Mutants of a nanobody designed against ribosomal protein bS6

Target, small ribosomal subunit protein bS6 from Actinomycetota: MRPYEIVVILDAHLEEAAVQAVINRTGELLSASGGQLTRADKWGKRRLAYEIDHRSEGYYLLMEVSVEPDAVSELDRSLRLTEGVVRHKIVRMPEHSGARAARPRADEPALAGPEHTE

Starting nanobody: QVQLVESGGGLVQPGGSLRLSCVASGFTGRVISENWFRQAPGKEREFVAGVDTFFELYYYADSVKGRFTVSRDDAKNTVYLQMNSLKPEDTGVYYCKREDAEYPYDLWGQGTQVTVSS

Backbone model:
């Protein structure tokens, strides 16, 4: 089991129940693969740095999960297919034997998503 | 007290360059995105360029692509806008905007004037 961080941008018009459903589905998928959802932070609506399909706002959700690396692709696919998920990124967190109290980085970027430079 | 302070504006000739800075202070959360907007006299404020820090995605308005570059210095809590090949239509007041995980309120800096004139 390895720790991963998932950052999700959801459609800003989703109701709370739909946001919670994304969290619940993620937890169910993880349980089926022997992993677990260890944290879910609802950061809420924020103005997007950019326009995505004419959207100026998105709902930011942070999740921490523990899962086998070979199950990450299924997690990624589930999020890609989920209605209301505008964008997501899964980042493997550094492992710290016995020292989880300090988070390695709160804003550590991953290279899983496209870098949009023009 | 949270604050955004823009600087680096000025008067330049067409074809010239300027580098704008935006210093953020007093924020306690993770930075979600950092953006530049501009407002010409008699026009609405428009998006210029920005970065989503989690996804490391950089965005540019069509009118500035290839001429402007966003960069960050996390140690100084500063975002930059390098403006090259400036045109008269780039004239306006430039504003930065930060989206922060722990500060959900709308906050703008005071802006910095950029004037491109022969």
């Amino acid at each position: 089991m390895r720790p991963y961080e998932i950052v999700v941008i959801l459609d800003a018009h989703l109701e709370e129940a739909a946001v919670q459903a994304v969290i619940n589905r993620t937890g169910e998928l993880l349980s089926a693969s022997g992993g677990q959802l260890t944290r879910a932070d609802k950061w809420g609506k924020r103005r997007l740095a950019y326009e995505i399909d004419h959207r100026s706002e998105g709902y930011y959700l942070l999740m921490e999960v523990s899962v086998e690396p070979d199950a990450v692709s299924e997690l990624d696919r589930s999020l890609r297919l989920t209605e209301g998920v505008v964008r997501h990124k899964i980042v493997r967190m550094p492992e710290h034997s016995g020292a989880r109290a300090a988070r390695p980085r709160a804003d550590e970027p991953a290279l899983a998503g496209p870098e949009h430079t023009e | 007290q949270v604050q955004l302070v823009e600087s680096g504006g000025g008067l330049v000739q067409p074809g010239g360059s300027l580098r704008l800075s935006c210093v953020a202070s007093g924020f306690t959360g993770r930075v979600i995105s950092e953006n530049w907007f501009r407002q010409a006299p008699g026009k609405e404020r428009e998006f210029v360029a920005g970065v989503d820090t989690f996804f490391e995605l950089y965005y540019y308005a069509d009118s500035v692509k290839g001429r402007f570059t966003v960069s960050r210095d996390d140690a100084k809590n500063t975002v930059y806008l390098q403006m090259n090949s400036l045109k008269p239509e780039d004239t306006g007041v430039y504003y930065c905007k930060r989206e922060d995980a722990e500060y959900p309120y709308d906050l703008w800096g005071q802006g910095t004037q950029v004037t491109v004139s022969s």

No binding was measured, as every structure and outcome here was computed. Residues are numbered sequentially along each chain, without an antibody numbering scheme, and belong to the binder unless marked as the target's.

The starting nanobody lay across the target's strands and an adjoining loop. In CDR1, R30 formed a salt bridge with target E5, and I32 packed against target W43, R46 and Y60. In CDR2, F54 and F55 covered a patch that included target V7 and I9, while Y59 rested on target Y50. The CDR3 backbone hydrogen-bonded to target R46. Each mutant was compared with the parent sequence, meaning the best design up to that point.

(1) With Y59→T + P104→W engineered into the binder, the target was predicted to find it a looser partner. In CDR2, T59 still packed on target Y50 but lost the tyrosine's hydrogen bond to target R87, presumably for lack of reach. In CDR3, W104 only grazed target R46, as proline had. The parent sequence was kept.

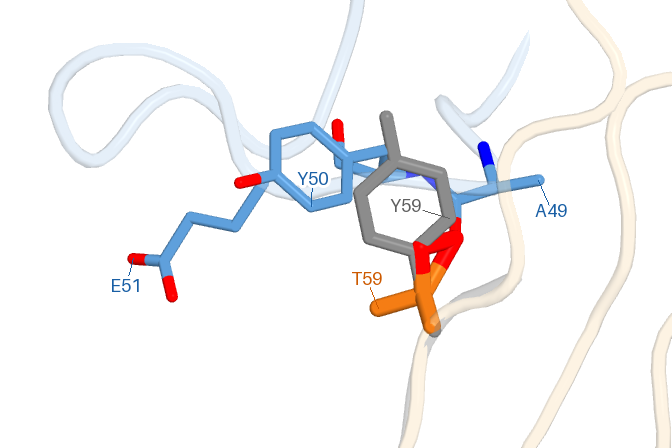
Y59→T near target A49, Y50 and E51, with the old binder laid onto the new pose (old side chain gray, new orange, target residues blue). Dashes in these pictures mark polar contacts in a single prediction; the text follows the consensus of the predictions, so the two can differ.

(2) The binder bearing L57→E + E102→Y engaged the target more tightly in the model than the parent sequence did. In CDR2, E57 replaced leucine's packing on target R87 with a salt bridge. In CDR3, E102 had scarcely reached target R46, whereas Y102 hydrogen-bonded to target R39 and D41 and packed on target W43. Either gain could have contributed, and both mutations were carried forward.

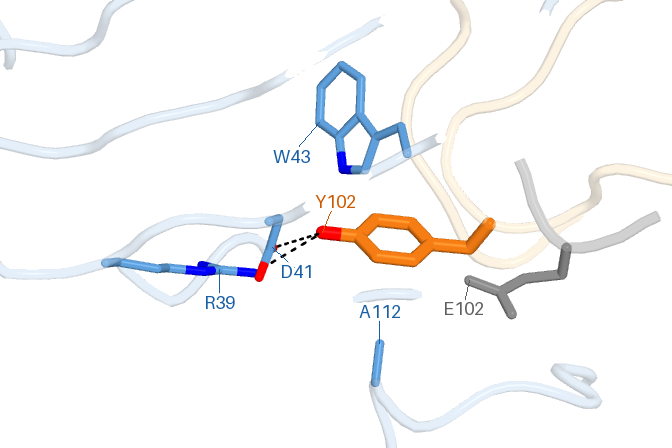
E102→Y with target R39, D41, W43 and A112.

(3) When introduced, D100→S + P104→T impaired predicted binding. S100 kept the backbone hydrogen bond to target R46, but the neighboring bond from A101 was lost, as was that from Y102 to target D41. T104 made no lasting contact. Removing an acid and a rigid proline may have unsettled CDR3, and neither mutation was retained.

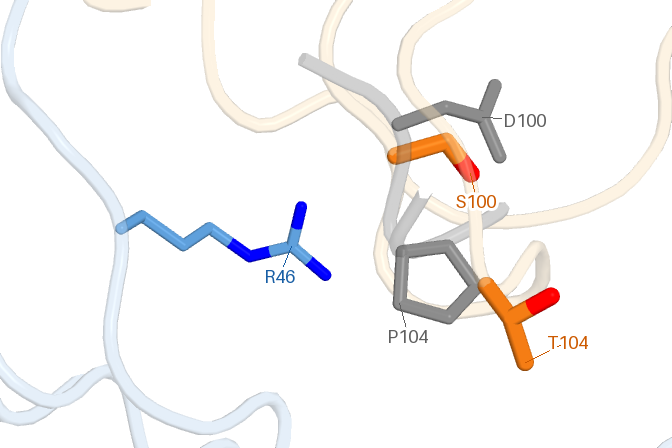
D100→S + P104→T with target R46.

(4) When the binder carried F55→G + A101→Y + P104→T, its predicted affinity fell sharply, and no reliable pose emerged. In the parent sequence, F55 had packed against target I9, R87, H88 and K89, and A101 against target W43. Glycine removed a ring and tyrosine added bulk at a close contact, so either might have been responsible. All three mutations were dropped.

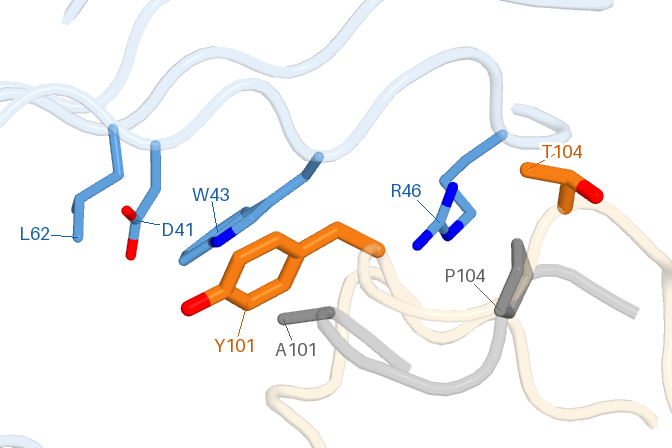
A101→Y + P104→T laid onto the parent's pose, with target D41, W43, R46 and L62.

(5) With F55→Y + Y59→R, the binder was modelled as a far looser partner, in a different pose. Y55 hydrogen-bonded to target H88 but no longer packed on target I9 or K89. R59 kept target Y50, lost target A49 and brought a positive charge close to target R87. Charge repulsion and a hydroxyl ill suited to the nonpolar patch were both plausible causes. The parent sequence stood.

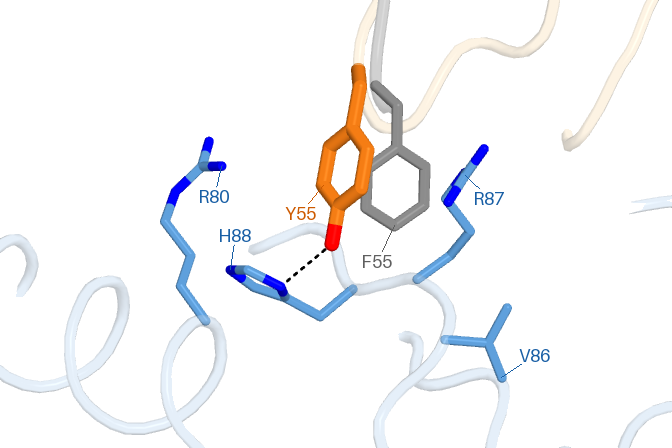
F55→Y with target R80, V86, R87 and H88, the old binder laid onto the new pose.

(6) The binder bearing G29→K + F55→N was predicted to engage the target far less tightly than the parent sequence, and was set aside. It could not be placed with confidence. G29 in CDR1 had made no stable contact, so exchanging the well-packed F55 for a small polar amide seemed the likelier cause.

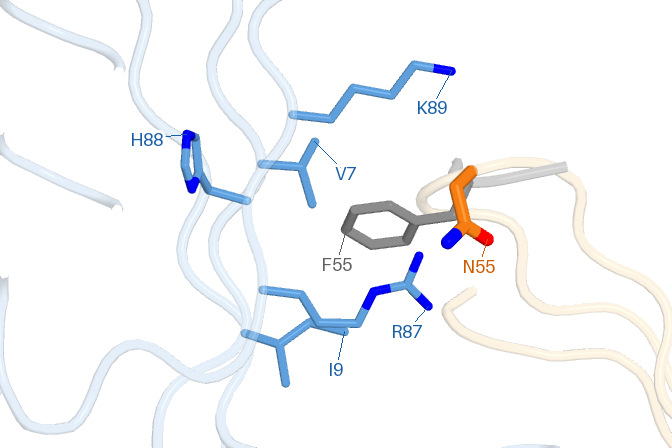
F55→N laid onto the parent's pose, with target V7, I9, R87, H88 and K89.

(7) Introducing R30→T + Y105→R impaired computed binding. The short, neutral T30 gave up the salt bridge to target E5 and found no replacement. In CDR3, R105 merely brushed target R46, a residue of like charge, where tyrosine had had no regular partner. The pair was not kept.

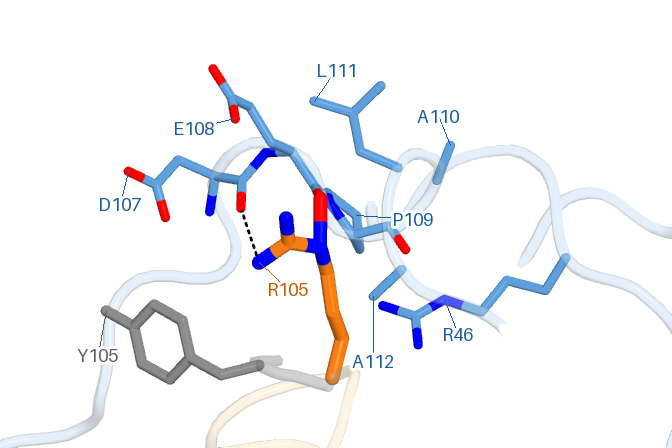
Y105→R near target R46 and the D107 to A112 stretch, with the old binder laid onto the new pose.

(8) Once the binder carried F27→I + D100→F, its expected affinity fell. In CDR1, I27 lost a marginal contact with target R105 and T28 left target A106, while F100 preserved the backbone bond to target R46. These small differences did not clearly explain the result. The parent sequence remained.

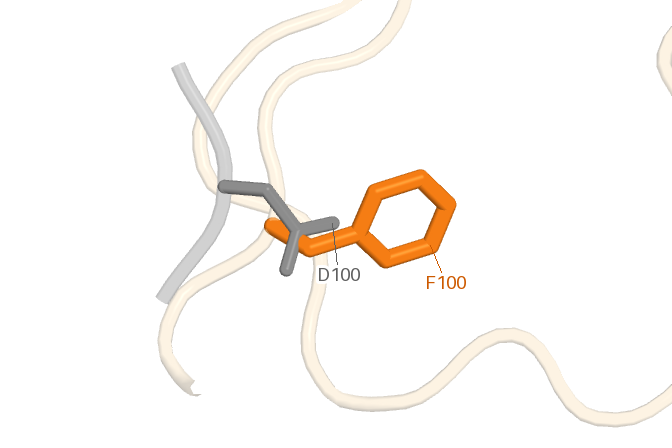
D100→F, with no target residue close enough to be drawn.

(9) With S33→I + N35→E engineered into CDR1, the target was predicted to find the binder a much looser partner. No dependable pose was obtained, and the mutant was discarded. S33 had made no persistent contact and N35 had only skimmed target A49, so lost contacts offered little explanation.

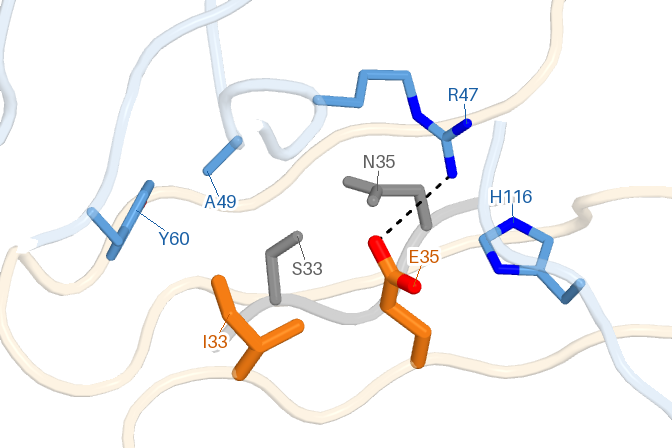
S33→I + N35→E with target R47, A49, Y60 and H116.

(10) The binder bearing R30→H + Y102→F engaged the target less tightly in the model and was not retained. H30 traded the salt bridge with target E5 for packing on target W43 and a hydrogen bond to target R100. Lacking a hydroxyl, F102 lost the bonds to target R39 and D41, and it also left target W43. This suggested that the hydroxyl helped seat the ring.

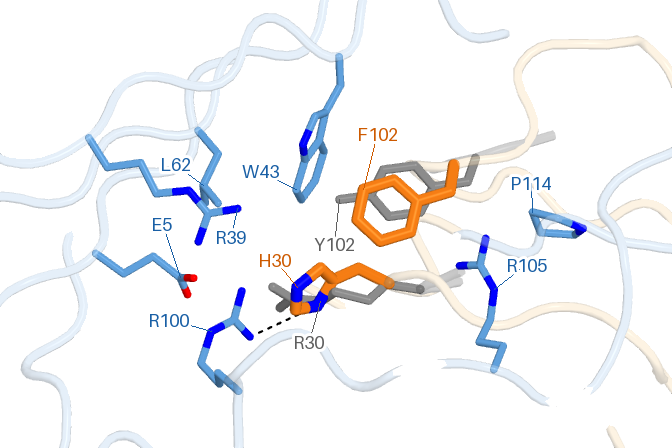
R30→H + Y102→F with target E5, R39, W43, L62, R100 and R105.

(11) When introduced into CDR2, D52→W + F54→E + Y59→F severely impaired predicted binding. W52 packed on target I9, L48, I52 and R87, where aspartate had made little contact, and F59 stayed on target Y50. However, E54 kept only the backbone bond to target K89, losing the ring's packing on target V7 and W43, and CDR3 lost bonds to target R46 and D41. Charge at a nonpolar site, or the bulk of tryptophan, may have outweighed the gains. None was carried forward.

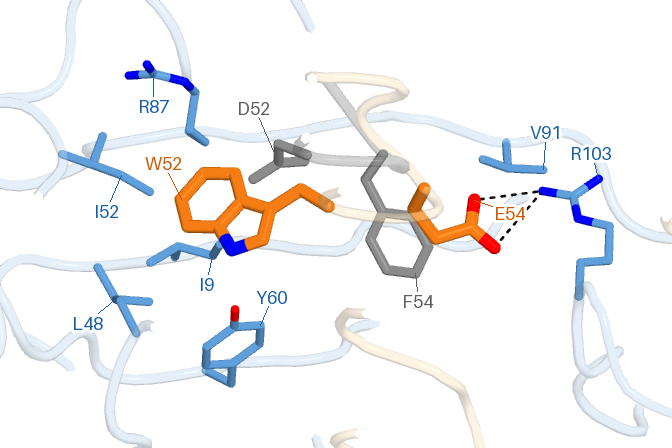
D52→W + F54→E with target I9, L48, I52, Y60 and R87.

(12) When the binder carried G26→R + D52→L + Y103→R, its predicted affinity rose. R26 in CDR1 had no consistent partner. L52 made a backbone hydrogen bond to target Y50, while framework F47 gained packing on that residue and F55 on target V7. In CDR3, R103 formed a salt bridge with target E108, where tyrosine had only grazed target R46. Leucine probably suited its nonpolar surroundings better than aspartate, although no mutation was tested alone. This mutant became the parent sequence.

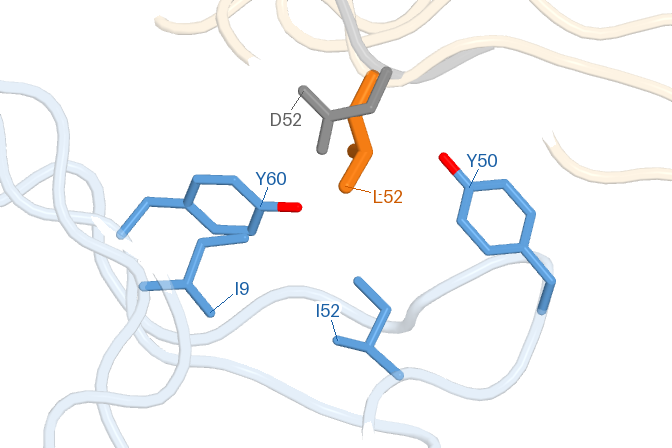
D52→L with target I9, Y50, I52 and Y60.

(13) With R30→Y + E99→D + P104→E, the binder was modelled as an essentially unchanged partner. Y30 exchanged the salt bridge for broader packing on target E5, W43, L62 and R103, perhaps an even trade. In CDR3, D99 preserved glutamate's salt bridge to target R46, and position 104 remained out of steady contact. The parent sequence was kept.

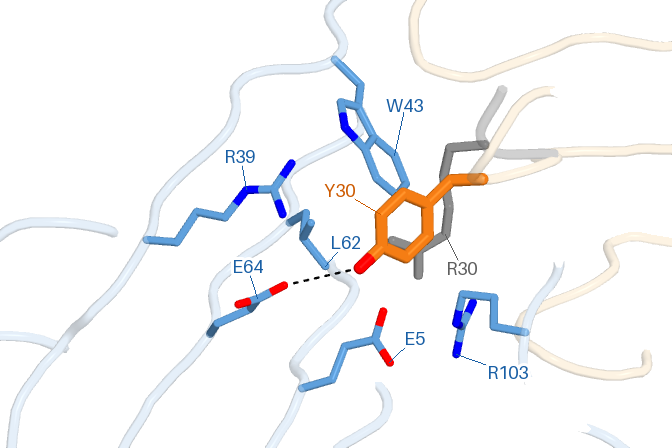
R30→Y with target E5, R39, W43, L62, E64 and R103, the old binder laid onto the new pose.

(14) The binder bearing R30→Y + Y105→D was predicted to engage the target about as tightly as the parent sequence, which it did not replace. Y30 hydrogen-bonded to target E5 in place of the salt bridge and packed on target E5, W43 and L62. Neither side chain at position 105 held a contact.

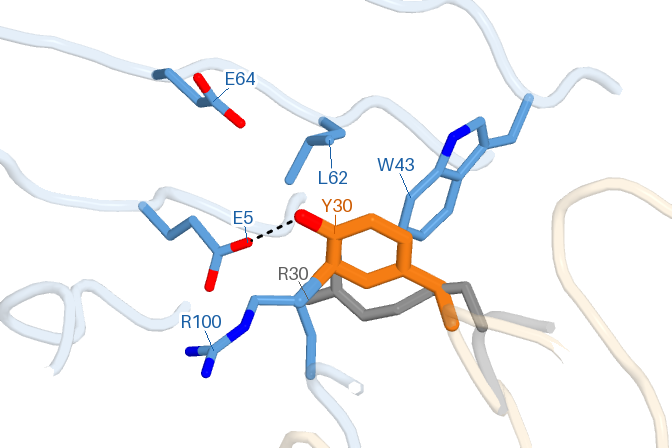
R30→Y with target E5, W43, L62, E64 and R100, the old binder laid onto the new pose.

(15) Introducing R30→Y + I32→L improved computed binding. Y30 made the same contacts as in mutant 14 and also reached target A102. L32 packed on target W43, R46 and Y60, just as isoleucine had. Because R30→Y had been neutral with other partners, leucine's different branching may have improved the fit, though the contacts did not establish this. Both mutations entered the parent sequence.

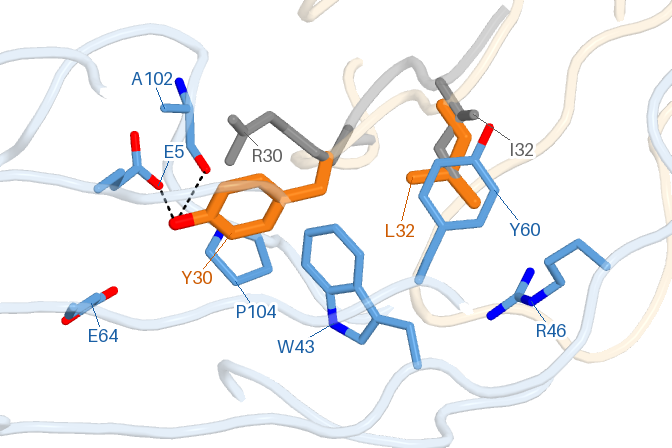
R30→Y + I32→L with target E5, W43, R46, Y60 and A102.

(16) Once the binder carried E57→I + Y102→L, its expected affinity fell steeply. I57 still packed on target R87 but could not form the salt bridge. L102 hardly touched target W43, whereas tyrosine had hydrogen-bonded to target R39, D41 and W43 and packed as far out as target P104 and A112. The loss of polar anchors at both sites probably accounted for the drop, and the mutant was dropped.

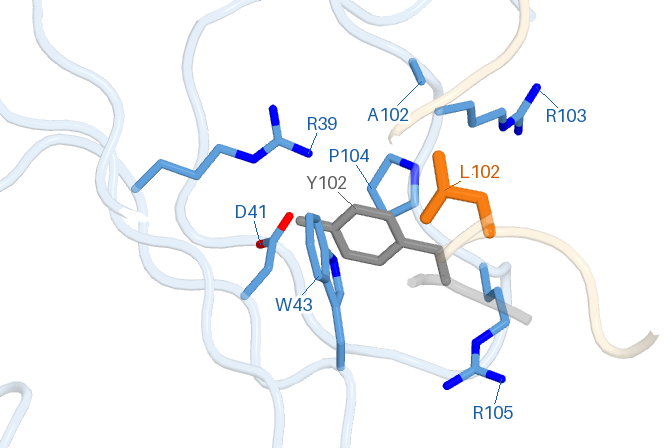
Y102→L with target R39, D41, W43 and P104.

(17) With F55→V + K97→R engineered in, the target was predicted to find the binder a looser partner. V55 lost target V7 and I9 and only brushed target R87, H88 and K89. L52 and F54 moved onto target I9 but left target I52 and W43, respectively. In CDR3, R97 was as peripheral as lysine had been. Valine appeared too small to replace the ring, and the parent sequence stood.

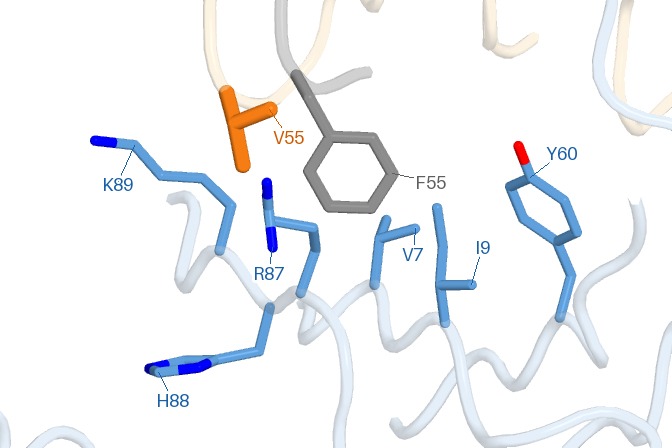
F55→V with target V7, I9, Y60, R87, H88 and K89.

(18) The binder bearing E34→M + D100→E + P104→E engaged the target about as tightly in the model as the parent sequence did, and was not adopted. Position 34 in CDR1 made no stable contact before or after. E100 kept both the negative charge and the backbone bond to target R46, while E104 gave up proline's packing on target P109 at no evident net cost.

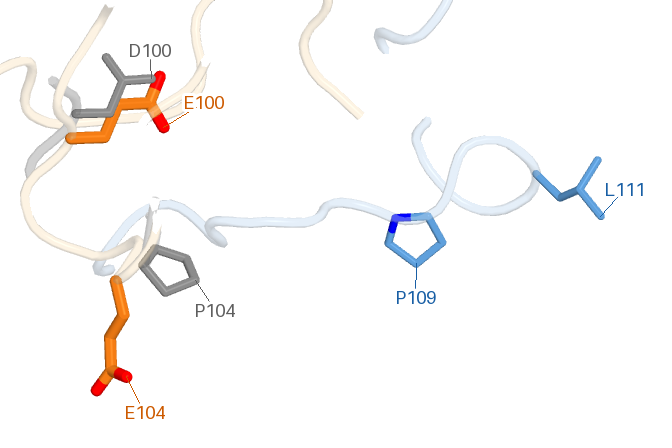
D100→E + P104→E with target P109 and L111.

The best design was mutant 15, which combined G26→R + R30→Y + I32→L + D52→L + L57→E + E102→Y + Y103→R. It was predicted to bind far better than the starting nanobody, with moderate confidence in the modelled interface.

Final nanobody: QVQLVESGGGLVQPGGSLRLSCVASRFTGYVLSENWFRQAPGKEREFVAGVLTFFEEYYYADSVKGRFTVSRDDAKNTVYLQMNSLKPEDTGVYYCKREDAYRPYDLWGQGTQVTVSS

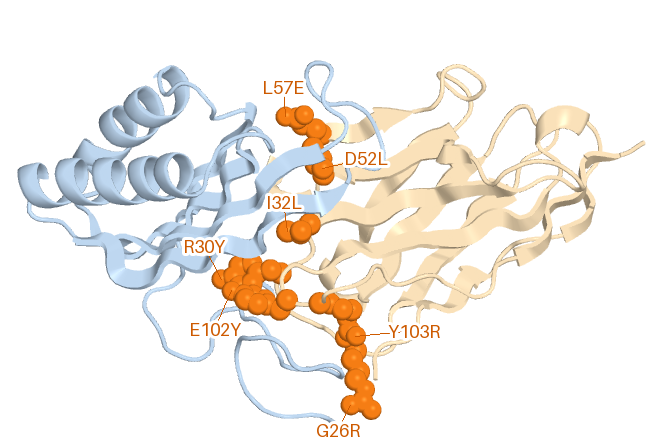
The final complex, with the target pale blue, the binder pale orange and side chains that differ from the start as orange spheres.

The predictions favored nonpolar packing on the target's strands, flanked by polar anchors, although mutations always came in groups and single-position preferences remained inferences. Phenylalanines at binder positions 54 and 55 covered target V7, I9, W43 and R87 to K89. Tyrosine at 102 supplied a ring for target W43 and hydrogen bonds to target R39 and D41. Position 30 suited a long side chain able to bond with target E5, best as tyrosine paired with leucine at 32. Leucine at 52 and tyrosine at 59 fitted the target's Y50 and I52 loop. The favored charges were glutamate at 57 opposite target R87, arginine at 103 near target D107 and E108, and an acid at 100, whose backbone joined that of A101 in bonding to target R46.

The models argued against smaller or more polar residues at binder position 55, charge at 54, loss of the hydroxyl at 102, and positive charge beside target R87.